# Shaping a nanobody interface with an acyl carrier protein

The surface covered by this nanobody lay across helices and adjoining loops of an acyl carrier protein from *Silvibacterium*. It combined nonpolar side chains with polar groups and exposed backbone.

Target sequence: MKDERNDTSEAEVMTYVKQQLGAVIGDPELLSTEITMDTTFNRDLELESIEFVALASRLRSKFGDRVNFVEFLATKNVDEVVSLTVGDVVRYVEICLRDEAMQEGAA

Starting nanobody sequence: QVQLQESGGGLVQPGGSLRLSCAASGLDFEANAMGWFRQAPGKEREFVAMILVLIGKTDYADSVKGRFTISRDNGKNTVYLQMDSLKPEDTAVYYCAANPNFFKDSSDPENYDSWGQGTQVTVSS

This is the structural model for those sequences.
Amino acid sequence: MKDERNDTSEAEVMTYVKQQLGAVIGDPELLSTEITMDTTFNRDLELESIEFVALASRLRSKFGDRVNFVEFLATKNVDEVVSLTVGDVVRYVEICLRDEAMQEGAA
Amino acid sequence: QVQLQESGGGLVQPGGSLRLSCAASGLDFEANAMGWFRQAPGKEREFVAMILVLIGKTDYADSVKGRFTISRDNGKNTVYLQMDSLKPEDTAVYYCAANPNFFKDSSDPENYDSWGQGTQVTVSS
Repeated sequence: MKDERNDTSEAEVMTYVKQQLGAVIGDPELLSTEITMDTTFNRDLELESIEFVALASRLRSKFGDRVNFVEFLATKNVDEVVSLTVGDVVRYVEICLRDEAMQEGAA
Repeated sequence: QVQLQESGGGLVQPGGSLRLSCAASGLDFEANAMGWFRQAPGKEREFVAMILVLIGKTDYADSVKGRFTISRDNGKNTVYLQMDSLKPEDTAVYYCAANPNFFKDSSDPENYDSWGQGTQVTVSS
């Protein structure tokens, strides 16, 4: 049986991330803004830390417990955290989903 | 209402050690960057150390690297500054500060909206 949770593409992850960004900021106009893999959370979106924590929680709930942004951010230095992009988050989620699919397939 | 309360300052001889504490309340501790700043008489407030509370990453002013260590206890909403090998030029009022947005540069005092009252550290023979 095909596990549809493991077919998630970059486009599907990006769509969900963009939707959740609109929700955590409380700004529907954000959804009409061009958001790309290079969009920064700080400079471009002016996202606050508490809003990022809320986004991270929503992504973990949607995509699974392997999505752990504390662990993800721990690999970064202070400057990389300040310059974090939407693409960094999307790629991390995709890596987590790929690793989960391989682990389930081995069982 | 954010409140920051420093403690642990005092008089110490050169080469000695002090440990400062900063108890924080009224904030989302893990979403903050916490910082220590200091101000000597007639000088501008100077960055000393910062910690990204969520992940424990730290940074230091060059003048204190290898001598000072910032740490946190998330269960107590408390940040510490361990100061070793103290020198007379470390004499200052030390301030704890909270930056509610860790995406902003935590070495810049303008990014901190909450400040403690300060605790005096005096290094003298």

All structures and outcomes were computed, and none was confirmed by experiment. Residues were numbered sequentially along each chain, not by an antibody scheme. Each variant was built on the best design so far and compared with it.

## The CDR3 and CDR2 contact patches

The change F103H, in CDR3, was predicted to bind far worse. The binder's F103 had nestled among target residues including F41, L47, F52 and L84, whereas the histidine variant could not be placed reliably. A smaller, more polar ring probably suited this nonpolar site poorly.

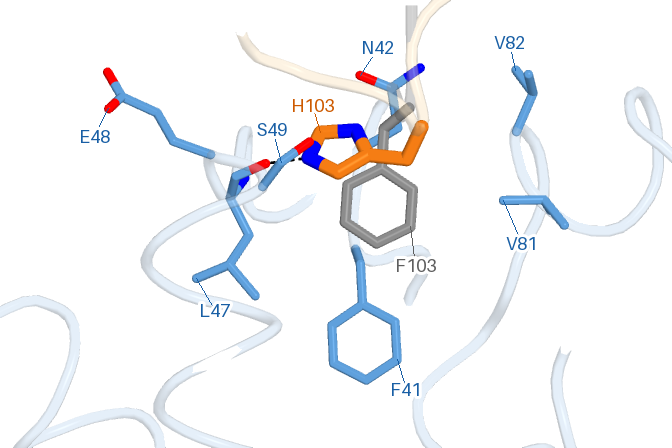
F103H near target F41, N42 and L47, with the old side chain gray, the new one orange and target residues blue. Each close-up shows one of several predicted models, with close polar atoms joined by dashes; the text follows the consensus of the predictions, so the two can differ.

K57I in CDR2 with F102W in CDR3 came out ahead in the prediction, and both were kept. Binder position 57 traded a hydrogen bond to the backbone of target A74 for contact with target N77. W102 preserved the phenylalanine's contacts with target S49 and V81 while offering a broader ring. This variant alone could not apportion the credit.

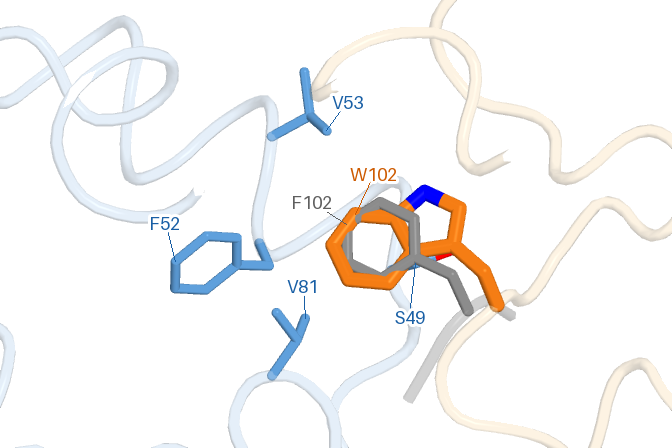
F102W beside target S49, F52, V53 and V81.

With P100N and K104R, both in CDR3, the modelled interaction got stronger, and the pair was carried forward. Binder N100 gained a hydrogen bond between its backbone and that of target S49, while R104 only grazed target N42 and V82. Replacing proline frees a backbone NH and relaxes the chain, which may have helped, although neither change was tested alone.

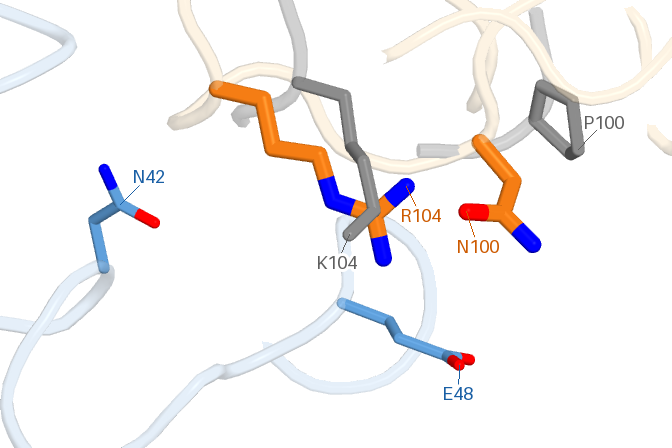
P100N and K104R with target N42 and E48.

L54P and I57A, in CDR2, were strongly disfavored by the calculation. Binder L54 had rested against target V70, and I57 by now against target A74. Their replacements scarcely reached the target. Lost nonpolar bulk and proline's restricted backbone were both plausible causes.

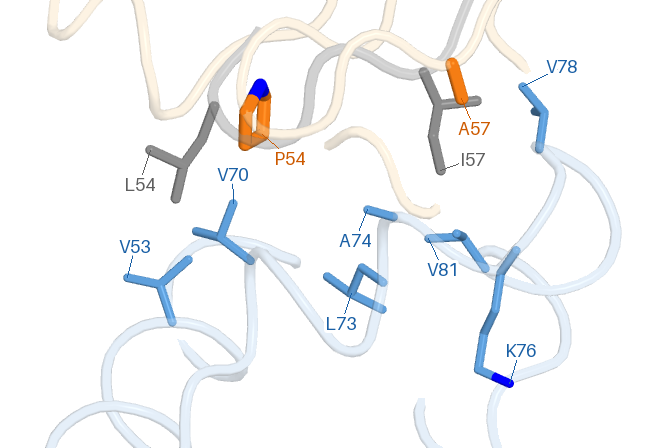
L54P and I57A facing target V70, A74, K76 and V78.

The variant carrying I55T and F103Y was much less likely to bind, by the model. Binder T55 held on to target L73 but lost A74. Y103 left target F41, F52 and L84 and lay toward E48 and S49 instead. Its hydroxyl may have been hard to bury, though the threonine could also have contributed.

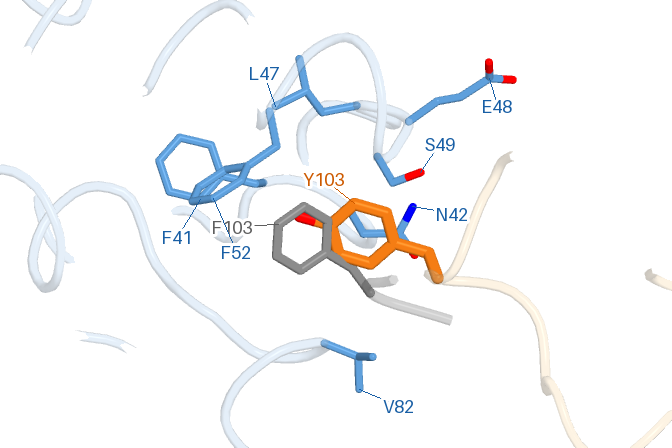
F103Y among target F41, N42, E48, S49 and F52.

M50F with F103I fell far behind in the prediction. Binder M50 had touched target V78, and F103 had occupied the site around target F41 and F52. The variant had no dependable bound arrangement, so its contacts could not reveal which change mattered.

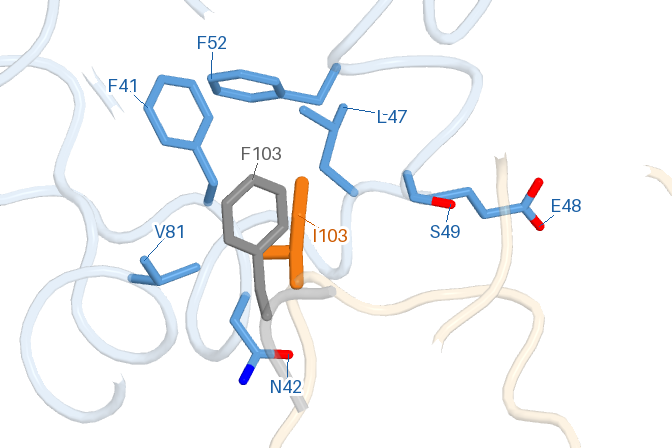
F103I near target F41, L47, F52 and V81.

## The CDR1 edge

D28K made the modelled interaction much weaker. Binder D28 had only brushed target I50, and lysine found no lasting partner. Farther off, the bond between the backbones of binder N100 and target S49 disappeared. The local contacts did not explain so large an effect.

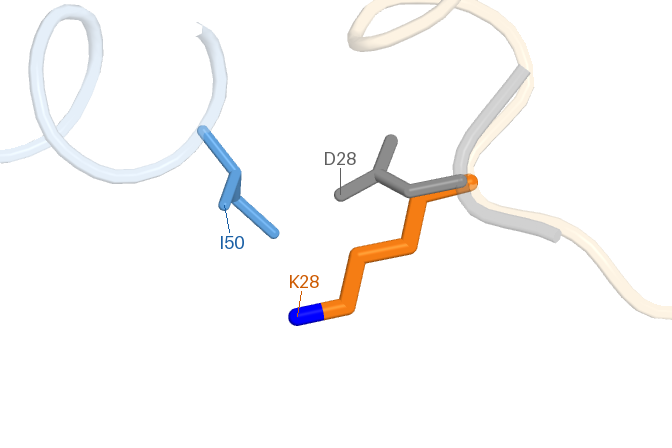
D28K beside target I50.

## CDR3 around target S49

F103W was predicted to bind much worse. Tryptophan touched the same target residues as phenylalanine but lost the backbone hydrogen bond to target N42, and binder N100 again lost its link to the target S49 backbone. The larger ring may have nudged the loop out of register.

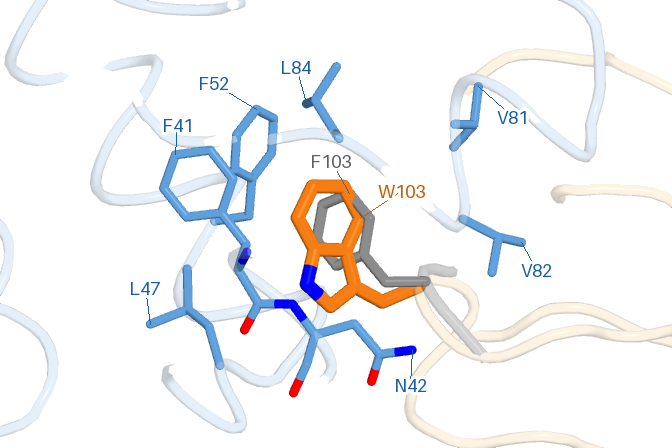
F103W among target F41, N42, F52, V81 and L84.

The reversion W102F was heavily disfavored by the calculation. Binder W102 had by now reached target V53 and L73, whereas phenylalanine met V81 instead, with both touching S49. This single change isolated the value of tryptophan in this design, probably its reach across the helical surface.

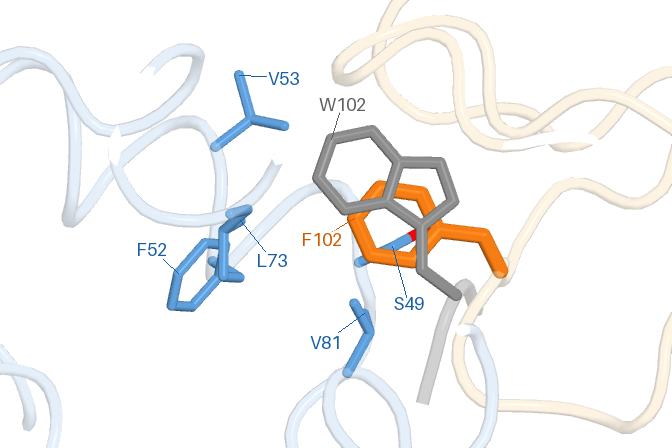
W102F with target S49, V53, L73 and V81.

N101S was predicted to bind better and became part of the best design so far. Serine kept the asparagine's hydrogen bond to the backbone of target L47. Binder N100 gained contact with target E48, while F103 lost target L84. A shorter side chain may have made the same bond while letting the loop settle more comfortably.

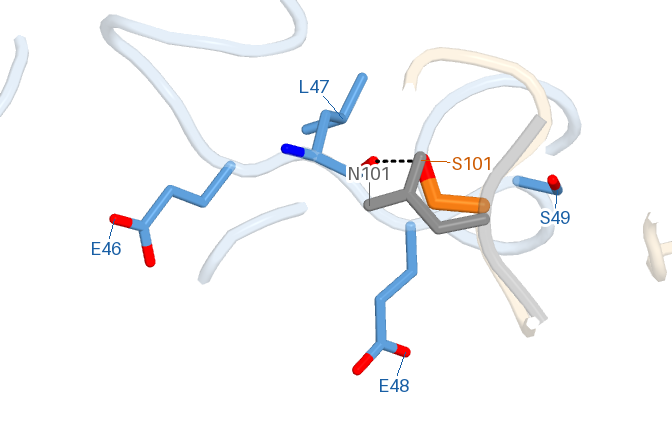
N101S alongside target E46, L47, E48 and S49.

## The nonpolar face beneath CDR2 and CDR3

With I57F, binding became far less likely, by the model. Binder I57 had sat loosely over the target surface from L73 to V81. Phenylalanine pressed against target V78, while binder I55 lost target A74, suggesting that the bulky ring displaced its neighbor.

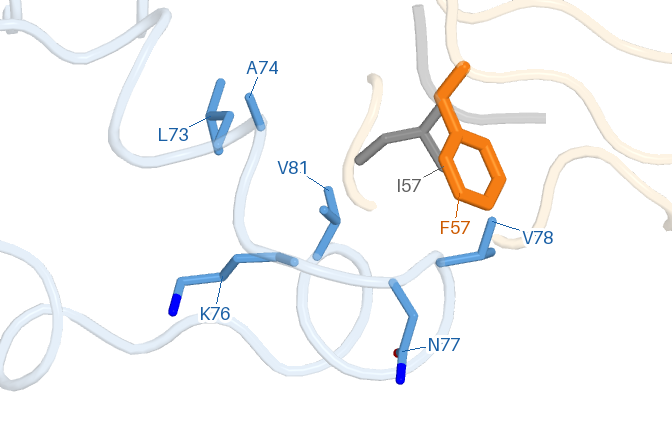
I57F over target L73, A74, V78 and V81.

W102T combined with F103W came out far behind in the prediction. The original rings had spanned the target from F41 to V53 and L73, and the variant found no well-defined position. F103W had already been unfavorable alone, so the cost of threonine remained uncertain.

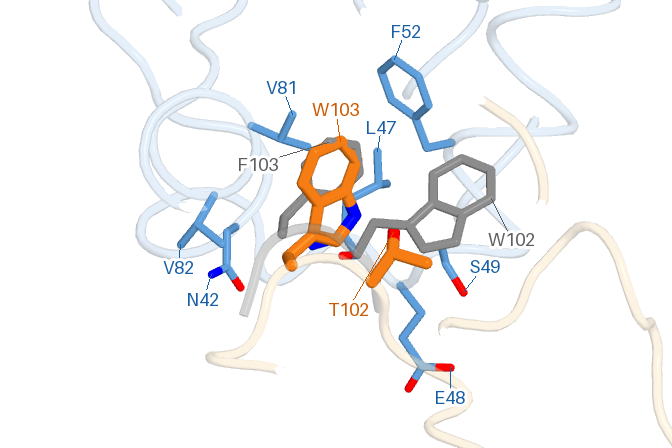
W102T and F103W near target N42, S49, F52 and V81.

L52F and D59N, in CDR2, greatly weakened the modelled interaction. Binder position 52 still lay against target V81, and position 59 against target V78. One change added bulk and the other removed a charge, but the nearly unchanged contacts offered no explanation.

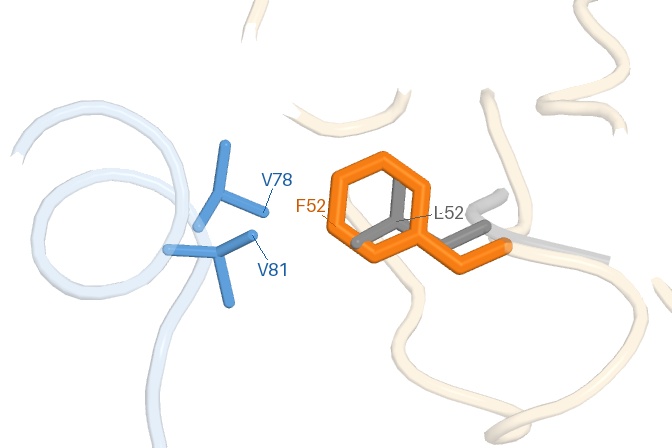
Binder change L52F beside target V78 and V81.

F103K was predicted to bind far worse. Phenylalanine had contacted target F41, L47, F52 and V81, while the lysine variant could not be positioned with confidence. Burying a charge among those side chains would probably have been costly.

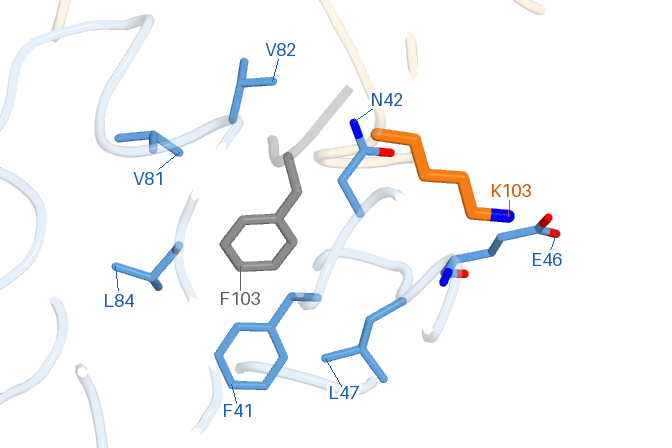
F103K, laid onto the earlier design's pose, near target F41, L47, V81 and L84.

The pairing of I55Y and W102H was strongly disfavored by the calculation. Binder Y55 kept target V70 and L73 but lost A74. H102 added a hydrogen bond to target S49 yet gave up V53 and L73. The extra bond apparently could not repay the nonpolar contact lost across the two positions.

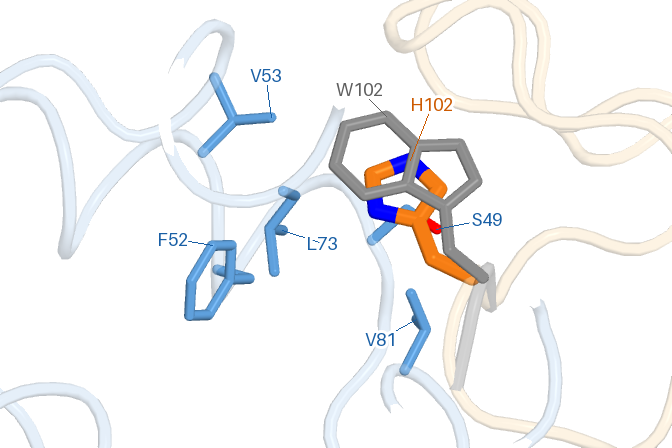
W102H with target S49, V53 and L73.

## The acidic loop and the patch at target V78

I55L with S101R came out behind in the prediction. Binder R101 formed a salt bridge with target E48 and hydrogen bonds with E46 and S49, replacing serine's bond to L47. Meanwhile binder L55 lost target V70 and A74, and W102 lost target L73. Those losses may have outweighed the polar gains, but neither change was isolated.

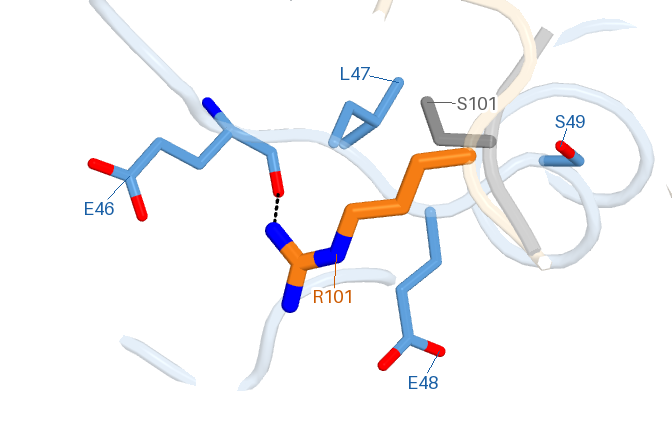
S101R alongside target E46, L47, E48 and S49.

The binder change M50I left predicted binding about the same and was not kept. Isoleucine made less contact with target V78 than methionine had. Binder I57 gained target N77 and V78, while binder D59 approached the similarly charged target D79. These shifts may have cancelled out.

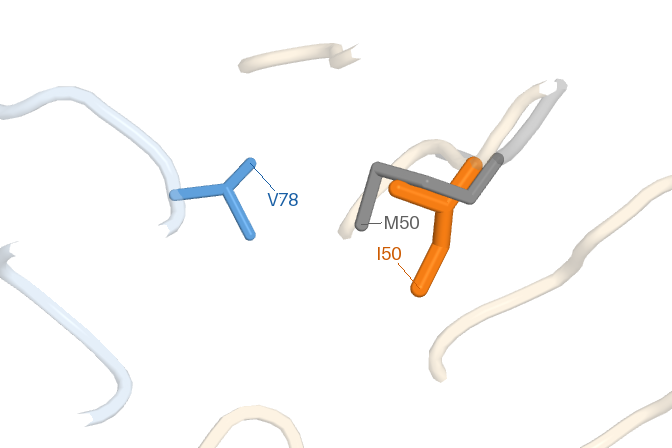
Binder change M50I beside target V78.

## The whole interface

The best design overall carried K57I, P100N, N101S, F102W and K104R. It was predicted to bind far better than the starting nanobody, with a confidently modelled interface.

Final sequence: QVQLQESGGGLVQPGGSLRLSCAASGLDFEANAMGWFRQAPGKEREFVAMILVLIGITDYADSVKGRFTISRDNGKNTVYLQMDSLKPEDTAVYYCAANNSWFRDSSDPENYDSWGQGTQVTVSS

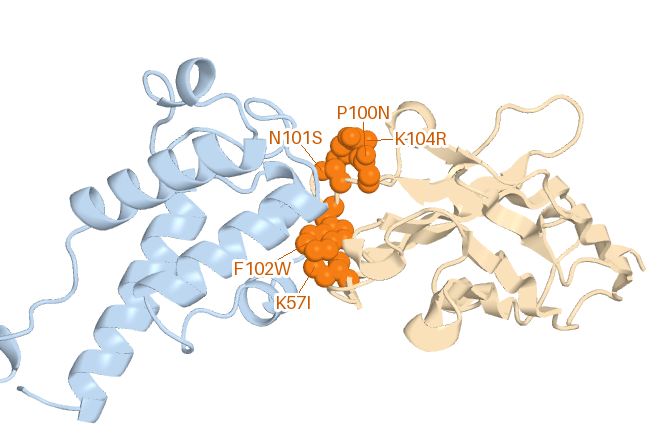
The final complex, with the target pale blue, the binder pale orange and side chains that differ from the start as orange spheres.

The predictions favored a binder anchored by two different aromatic residues in CDR3. Phenylalanine at 103 suited the site formed by target F41, L47, F52 and V81, and every variant that replaced it fared far worse. Tryptophan at 102 extended the contact to target V53 and L73. Beside these, the calculation favored N100, introduced together with R104 and bonded to the backbone of target S49, and a small hydrogen-bonding serine at 101 facing target L47.

In CDR2, the favored design kept medium-sized aliphatic side chains: L52 against target V81, L54 against target V70, I55 across target V70, L73 and A74, and isoleucine rather than phenylalanine at 57. Binder position 50 accepted methionine or isoleucine. The predictions argued against polar, charged or larger residues at binder position 103, smaller ones at 102 and lysine at 28, and against variants that gained polar bonds while giving up nonpolar contact.